The surface this nanobody covers is part strand and part helix, with lysines and arginines scattered among hydrophobic side chains. It belongs to a ParE-like toxin domain protein from a bacterial type II toxin-antitoxin system.

Here is the target: MYRRFISNSAKRSIKKLPLTVRKILFKETEIIERNPYAGEKLSSSLSFLYSFHFSINSIAYRAVYTVNEEKKEITFHLVGVRENFYEKVRRLFR

And here is the starting binder: EVQLVESGGGLVKPGGSLRLSCAASGFPVEYLTLAWFRQAPGKEREFVSAIGVDGLTDYADSVKGRFTISRDNAKNSLYLQMNSLRAEDTAVYYCAAEFGFPMDRGFDYWGQGTLVTVSS

Predicted structure:
């Protein structure tokens, strides 16, 4: 099983979410500990990232993460609603 | 929001034992990293022990072998069993929590503390 780390940028983005959304986020992303490739690999200059998709009350969310297979570690970098999400990701990793 | 309330502090003689509790509310502890910190008068707050979401534990060198951290997901609570207490263990003990495995031990949720006094 992979250990699930939360970067400082992910922590800030998670804390902007309602507490009920945070609970569902952590429940829905548990699968990534057993299958780190459950998310979709991003393309082009962001191909080192995976994006996990989930929905809560018909609102679409994204969580981007990296995988370190050697250490069995996953690091979340940003979580948020789908709209403008990948622009925020590009800014984070610019 | 995540709230933490410590209890179990008190006065104890050197060599004695004490068990601290931390009741969490607003979020399941199974998705949190939980920790104990302490602060003696005039000193900086220092790390005591942590238990990660995976159940693995970590201890400061000064308390290894004497203190035991544990959690109870059903009671949504964190514990610190303190044995072989010494005068230098006198401090206010704080419960702390953070989502997942926080980088750099960055905890944003804190209790108000419980006083432990070790004195003859």
């Amino acid at each position: 099983m992979y250990r699930r780390f939360i970067s400082n940028s992910a922590k800030r983005s998670i804390k902007k979410l309602p507490l009920t959304v945070r609970k569902i986020l952590f429940k829905e992303t548990e699968i990534i500990e057993r299958n780190p490739y459950a998310g979709e690999k991003l393309s082009s200059s962001l191909s080192f990232l995976y994006s996990f998709h989930f929905s809560i009350n018909s609102i679409a969310y994204r969580a981007v993460y990296t995988v370190n297979e050697e250490k069995k570690e996953i690091t979340f970098h940003l979580v948020g609603v789908r709209e403008n999400f990948y622009e925020k990701v590009r800014r984070l990793f610019r | 929001e995540v709230q933490l309330v410590e209890s179990g502090g008190g006065l104890v003689k050197p060599g004695g034992s004490l068990r601290l509790s931390c009741a969490a509310s607003g979020f399941p502890v199974e998705y949190l990293t939980l920790a104990w910190f302490r602060q003696a008068p005039g000193k900086e707050r220092e790390f005591v022990s942590a238990i990660g979401v995976d159940g693995l534990t970590d201890y400061a060198d000064s308390v290894k072998g004497r203190f035991t951290i544990s959690r109870d997901n059903a009671k949504n609570s964190l514990y610190l069993q303190m044995n072989s207490l010494r005068a230098e263990d006198t401090a206010v003990y704080y419960c702390a929590a953070e989502f997942g495995f926080p980088m750099d031990r960055g905890f944003d949720y804190w209790g108000q503390g419980t006083l432990v006094t070790v004195s003859s």

Numbering runs sequentially along each chain, with no antibody scheme. Every structure is a prediction, and every change in binding is computed rather than measured. Each trial makes one replacement in the current lead, the best binder so far.

We begin in CDR3 with Met103→Gly, and predicted binding suffers. The methionine rests against target Phe5 and Ser7 while its backbone hydrogen-bonds to that of Ile6. With glycine, the binder cannot be placed reliably, perhaps because the loop loses packing and gains flexibility.

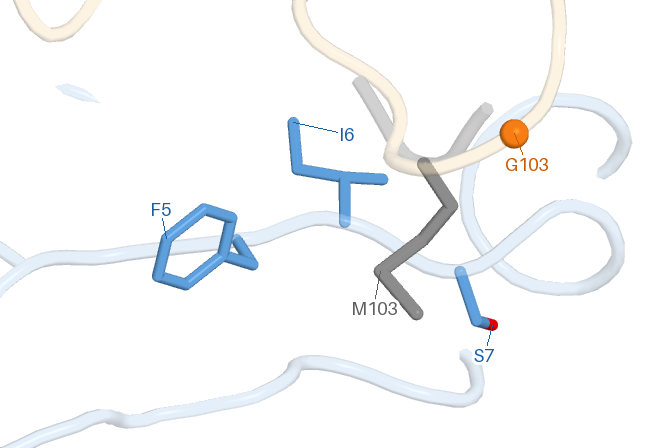
Met103→Gly beside target Phe5, Ile6 and Ser7, with the old residue gray, the new one orange and the target blue. Dashes in these pictures mark polar contacts in a single prediction; the text counts only contacts that most of the models share.

The Tyr31→Phe variant loses predicted affinity. This CDR1 tyrosine touches target Phe26 and Glu30 and hydrogen-bonds to the glutamate. Phenylalanine lacks the hydroxyl, which may explain the loss, though its own contacts are uncertain.

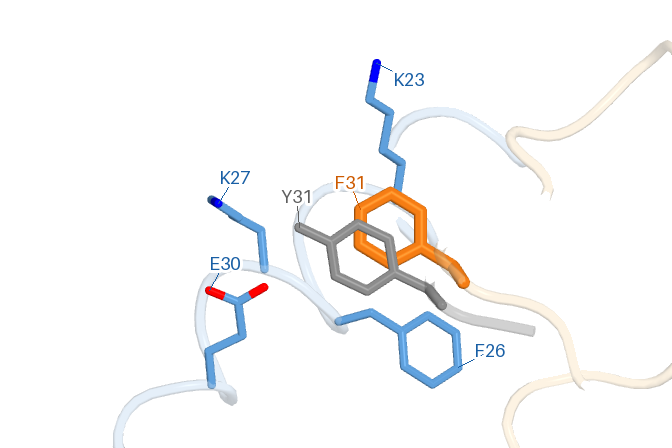
Tyr31→Phe with target Lys23, Phe26, Lys27 and Glu30.

Against the current lead, still the starting binder, Met103→Tyr loses on computed affinity. No dependable pose emerges. A rigid ring may fit less easily against target Phe5 and Ser7 than pliable methionine does.

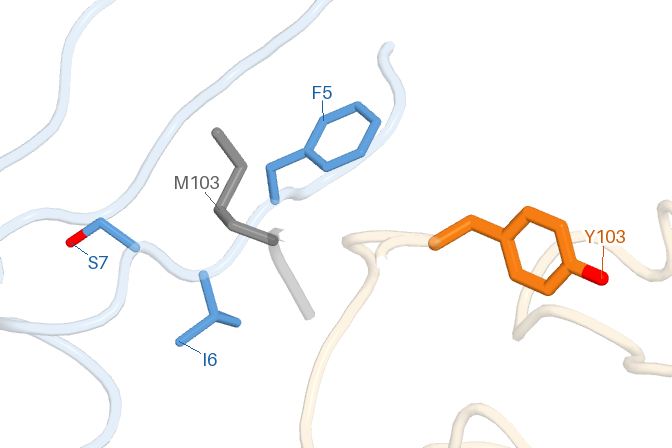
Met103→Tyr, overlaid on the earlier pose, near target Phe5, Ile6 and Ser7.

Under Gly106→Ile, predicted affinity moves upward, and the replacement is carried forward. Either residue at this CDR3 position hydrogen-bonds through its backbone to target Lys11, but that lysine's salt bridge shifts from binder Asp108 to Asp104. The branched side chain may help by restricting the loop's shape.

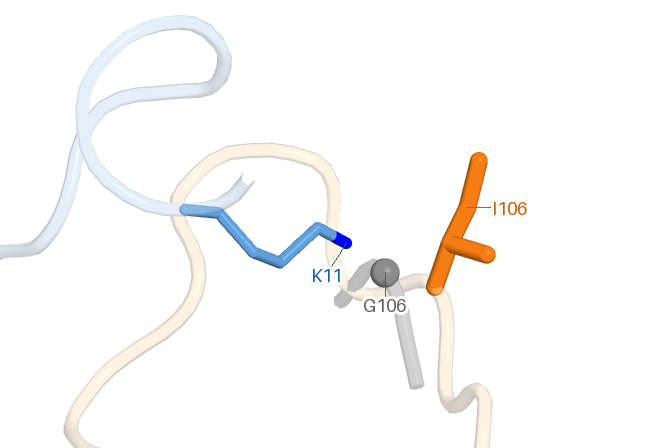
Gly106→Ile beside target Lys11.

Next is the binder carrying Phe99→Met, which underperforms the current lead in modelled binding. The CDR3 ring lies against target Lys15, Arg22 and Phe26. Methionine keeps only the last two, and binder Tyr31 stops packing against target Glu30. A broad ring seems to fill this space better.

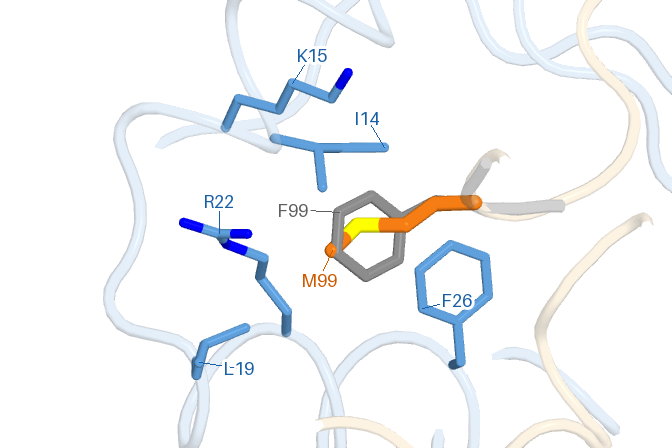
Phe99→Met among target Ile14, Lys15, Leu19, Arg22 and Phe26.

As for Phe99→Arg, predicted binding suffers badly. The binder's placement becomes uncertain, but a positive charge where the ring met target Lys15 and Arg22 would plausibly be repelled.

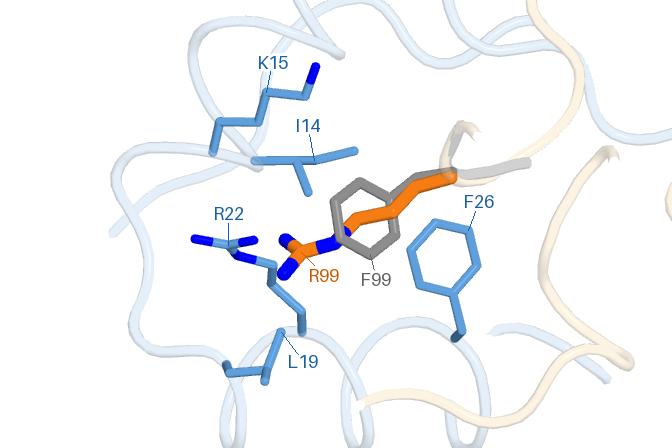
Phe99→Arg, overlaid on the earlier pose, near target Lys15, Arg22 and Phe26.

The Asp54→Met variant, in CDR2, roughly keeps its predicted affinity and is not adopted. It trades a salt bridge with target Arg3 for packing against target Glu33 and Arg34. Elsewhere the binder gains contact with target Met1, Ile14 and Thr75. Target Glu30 loses both a repulsive neighbour, the binder's own Glu30, and a partner, binder Tyr31. These changes appear to cancel.

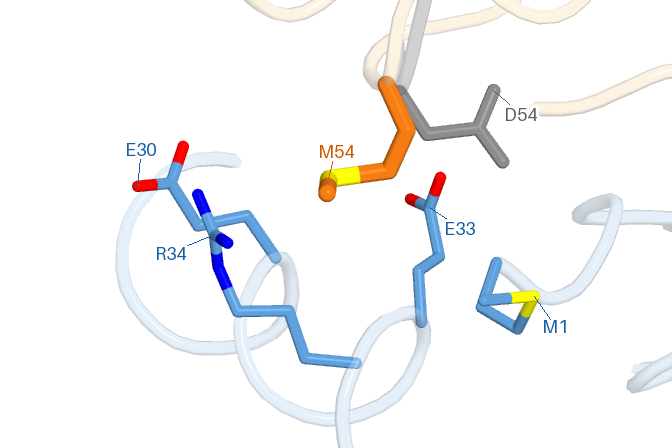
Asp54→Met, with the old binder overlaid on the new pose, near target Met1, Glu30, Glu33 and Arg34.

Against the current lead, Tyr109→Gln loses heavily on computed affinity. This CDR3 tyrosine leans on target Lys15, and the variant has no clear binding pose. Glutamine probably cannot offer the lysine's long chain the broad face that a ring does.

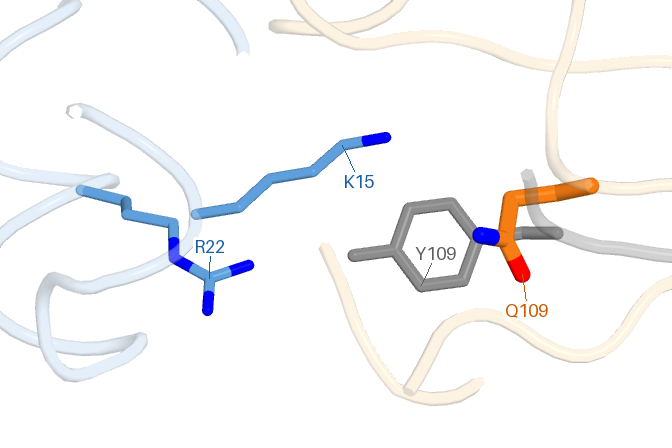
Tyr109→Gln with target Lys15 and Arg22.

Under Asp108→Glu, expected affinity moves downward. The CDR3 aspartate forms a salt bridge with target Lys15, while glutamate's contacts are unresolved. Since the charge is the same, the extra length may be the problem.

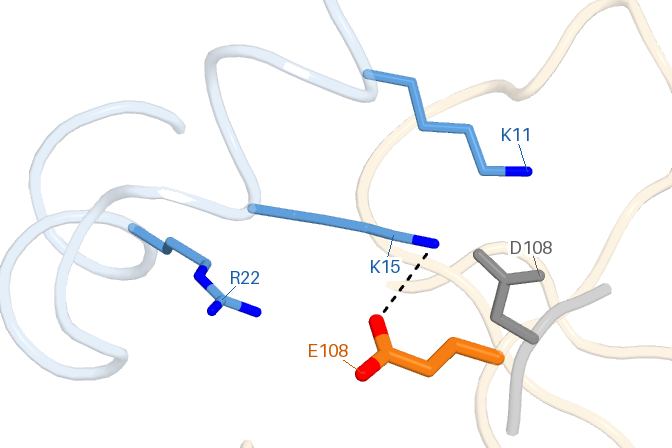
Asp108→Glu with target Lys11, Lys15 and Arg22.

Now take the binder carrying Phe101→Leu, which far outperforms the current lead in predicted binding and takes its place. Both residues, in CDR3, lie along target Arg3, Arg4 and Phe5 and share a backbone hydrogen bond with target Ile6. Binder Leu56 now reaches target Arg3 and binder Met103 reaches target Thr75, while binder Tyr31 loses its packing against target Glu30. The smaller side chain may let its neighbours settle closer, though the contacts hardly explain so large a gain.

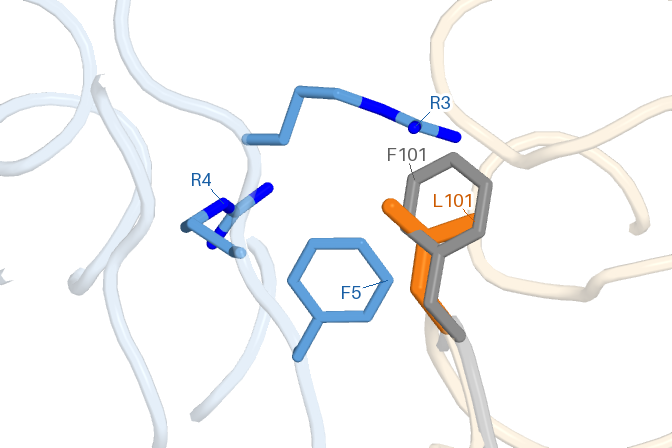
Phe101→Leu along target Arg3, Arg4 and Phe5.

With Ile106→Gly, predicted binding suffers severely. Restoring glycine leaves the pose in doubt, and with it the backbone bond to target Lys11. So isoleucine still matters alongside binder Leu101, consistent with a role in steadying the loop.

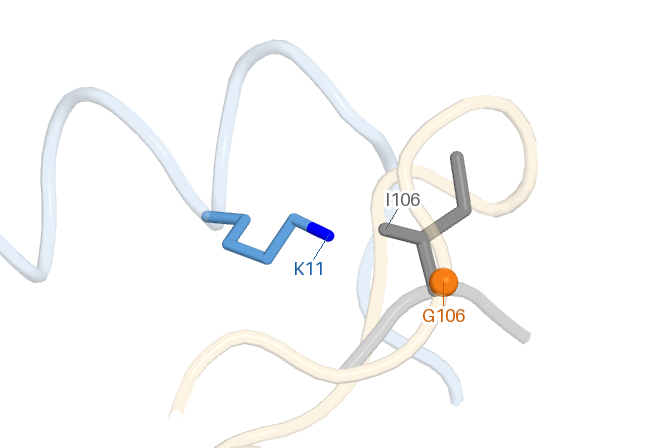
Ile106→Gly, overlaid on the earlier pose, beside target Lys11.

The Gly100→Phe variant gains predicted affinity and becomes the current lead. This CDR3 glycine only grazes target Ile6 and Phe26, whereas the ring nestles among target Arg4, Ile6, Ile14, Leu25, Phe26 and Phe76. Filling that mostly hydrophobic hollow between strands and helices is the likely benefit. Nearby, binder Tyr31 gains a hydrogen bond to target Lys27 and binder Val53 meets target Phe26, while binder Phe99 and Met103 give up some packing.

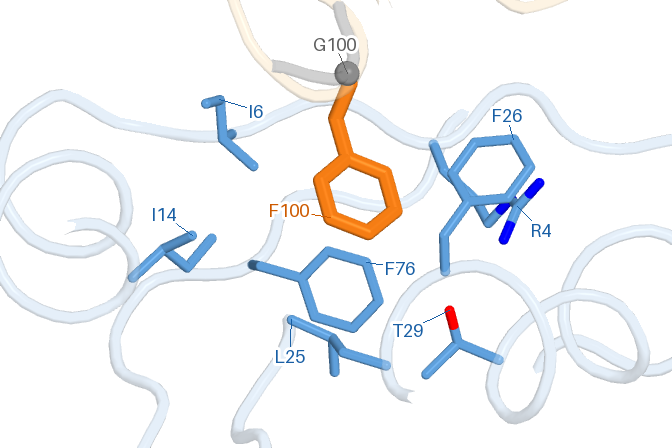
Gly100→Phe among target Arg4, Ile6, Ile14, Leu25, Phe26, Thr29 and Phe76.

Against the current lead, Pro102→Leu loses by a wide margin on modelled affinity. The CDR3 proline merely brushes target Phe5 and Ile6. Leucine packs against that Ile6, and binder Asp104 gains a hydrogen bond to target Asn8. But binder Phe100 slips from target Arg4 and Phe76, and binder Tyr31 loses packing with target Lys27. Proline's rigidity may be what positions the nearby ring.

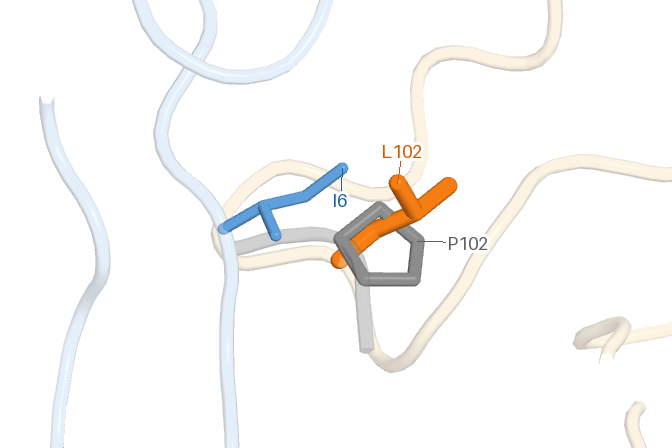
Pro102→Leu beside target Ile6.

Under Leu56→Tyr, in CDR2, computed affinity falls. Both side chains touch target Arg3, but binder Leu101 loses its packing against target Arg4, so the larger ring may disturb the fit along the strand.

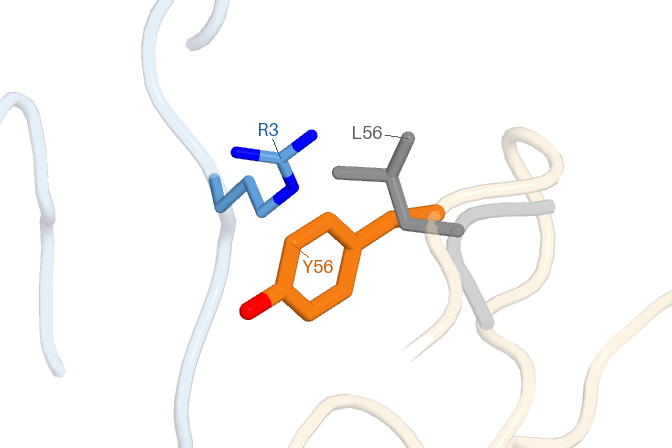
Leu56→Tyr beside target Arg3.

Consider the binder carrying Phe100→Ile, which about matches the current lead in predicted binding. Isoleucine holds target Arg4, Ile6, Phe26 and Phe76, adding Phe5 but missing Ile14 and Leu25. Binder Phe27 and Phe99 take over from Val53 against target Phe26, and binder Tyr31 loses its bond to target Lys27. The hollow seems to accept either hydrophobic shape, and phenylalanine stays.

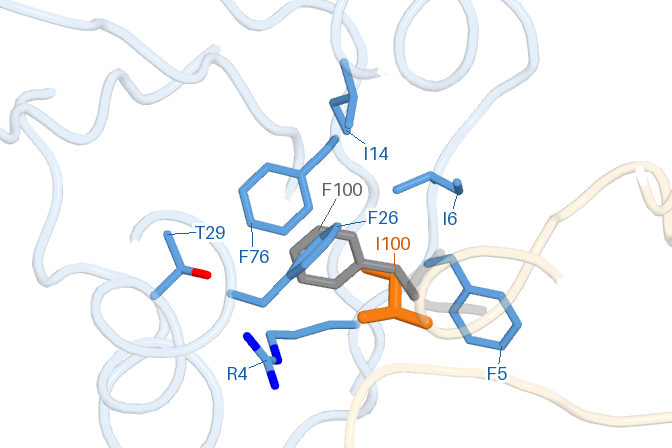
Phe100→Ile among target Arg4, Phe5, Ile6, Ile14, Phe26 and Phe76.

In the case of Leu101→Gln, predicted binding is essentially unaffected. Glutamine exchanges packing for hydrogen bonds at target Arg3 and the backbone of Arg4, and retains the contacts with target Phe5 and Ile6. Those bonds may offset losses elsewhere, including binder Glu1's salt bridge to target Arg22. Leucine remains.

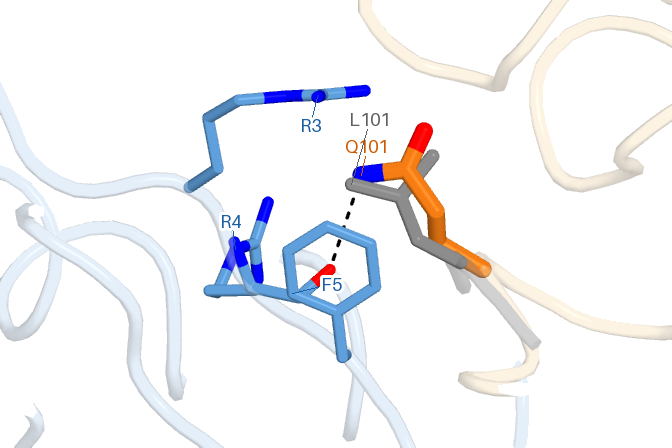
Leu101→Gln along target Arg3, Arg4 and Phe5.

The Gly26→Ala variant keeps about the same computed affinity and is not carried forward. Either residue at this CDR1 position only skims target Leu19, so an added methyl group probably has little to act on.

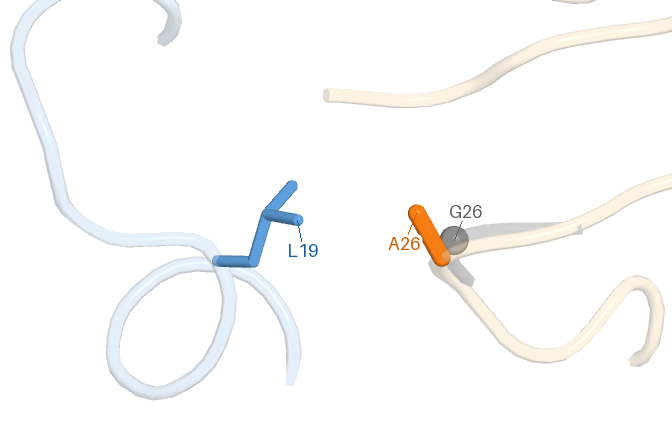
Gly26→Ala beside target Leu19.

The best design overall combines Gly100→Phe, Phe101→Leu and Gly106→Ile. It is predicted to bind far better than the starting binder, with a confidently modelled interface.

Here is its sequence: EVQLVESGGGLVKPGGSLRLSCAASGFPVEYLTLAWFRQAPGKEREFVSAIGVDGLTDYADSVKGRFTISRDNAKNSLYLQMNSLRAEDTAVYYCAAEFFLPMDRIFDYWGQGTLVTVSS

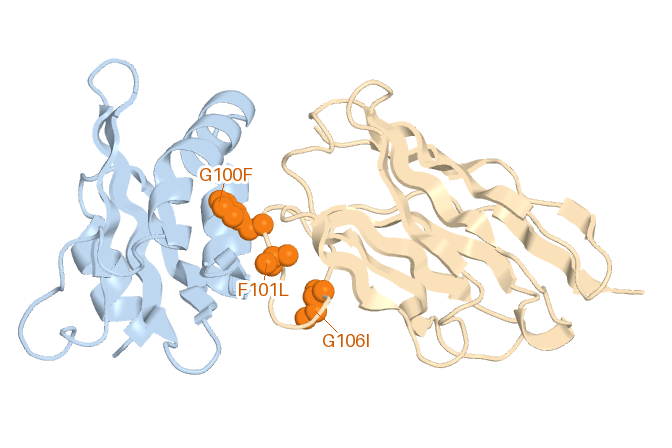
The final complex, with the target pale blue, the binder pale orange and the side chains that differ from the start as orange spheres.

So what does this target want? The predictions favor a CDR3 whose backbone pairs with the target strand at Arg4 and Ile6, and which fills the adjacent hollow with phenylalanine or isoleucine at binder position 100. Along that loop they prefer leucine or glutamine to phenylalanine at 101, and methionine to glycine or tyrosine at 103. Binder Pro102 and Ile106 appear to support the loop's shape.

On the helical side, the predictions favor the binder's aromatic Tyr31, Phe99 and Tyr109, with its Asp108 paired to target Lys15. They are most strongly against a binder with arginine at 99, leucine at 102, glycine at 106 or glutamine at 109. They also discourage tyrosine at 56, and even changes as small as removing the hydroxyl at 31 or lengthening the acid at 108.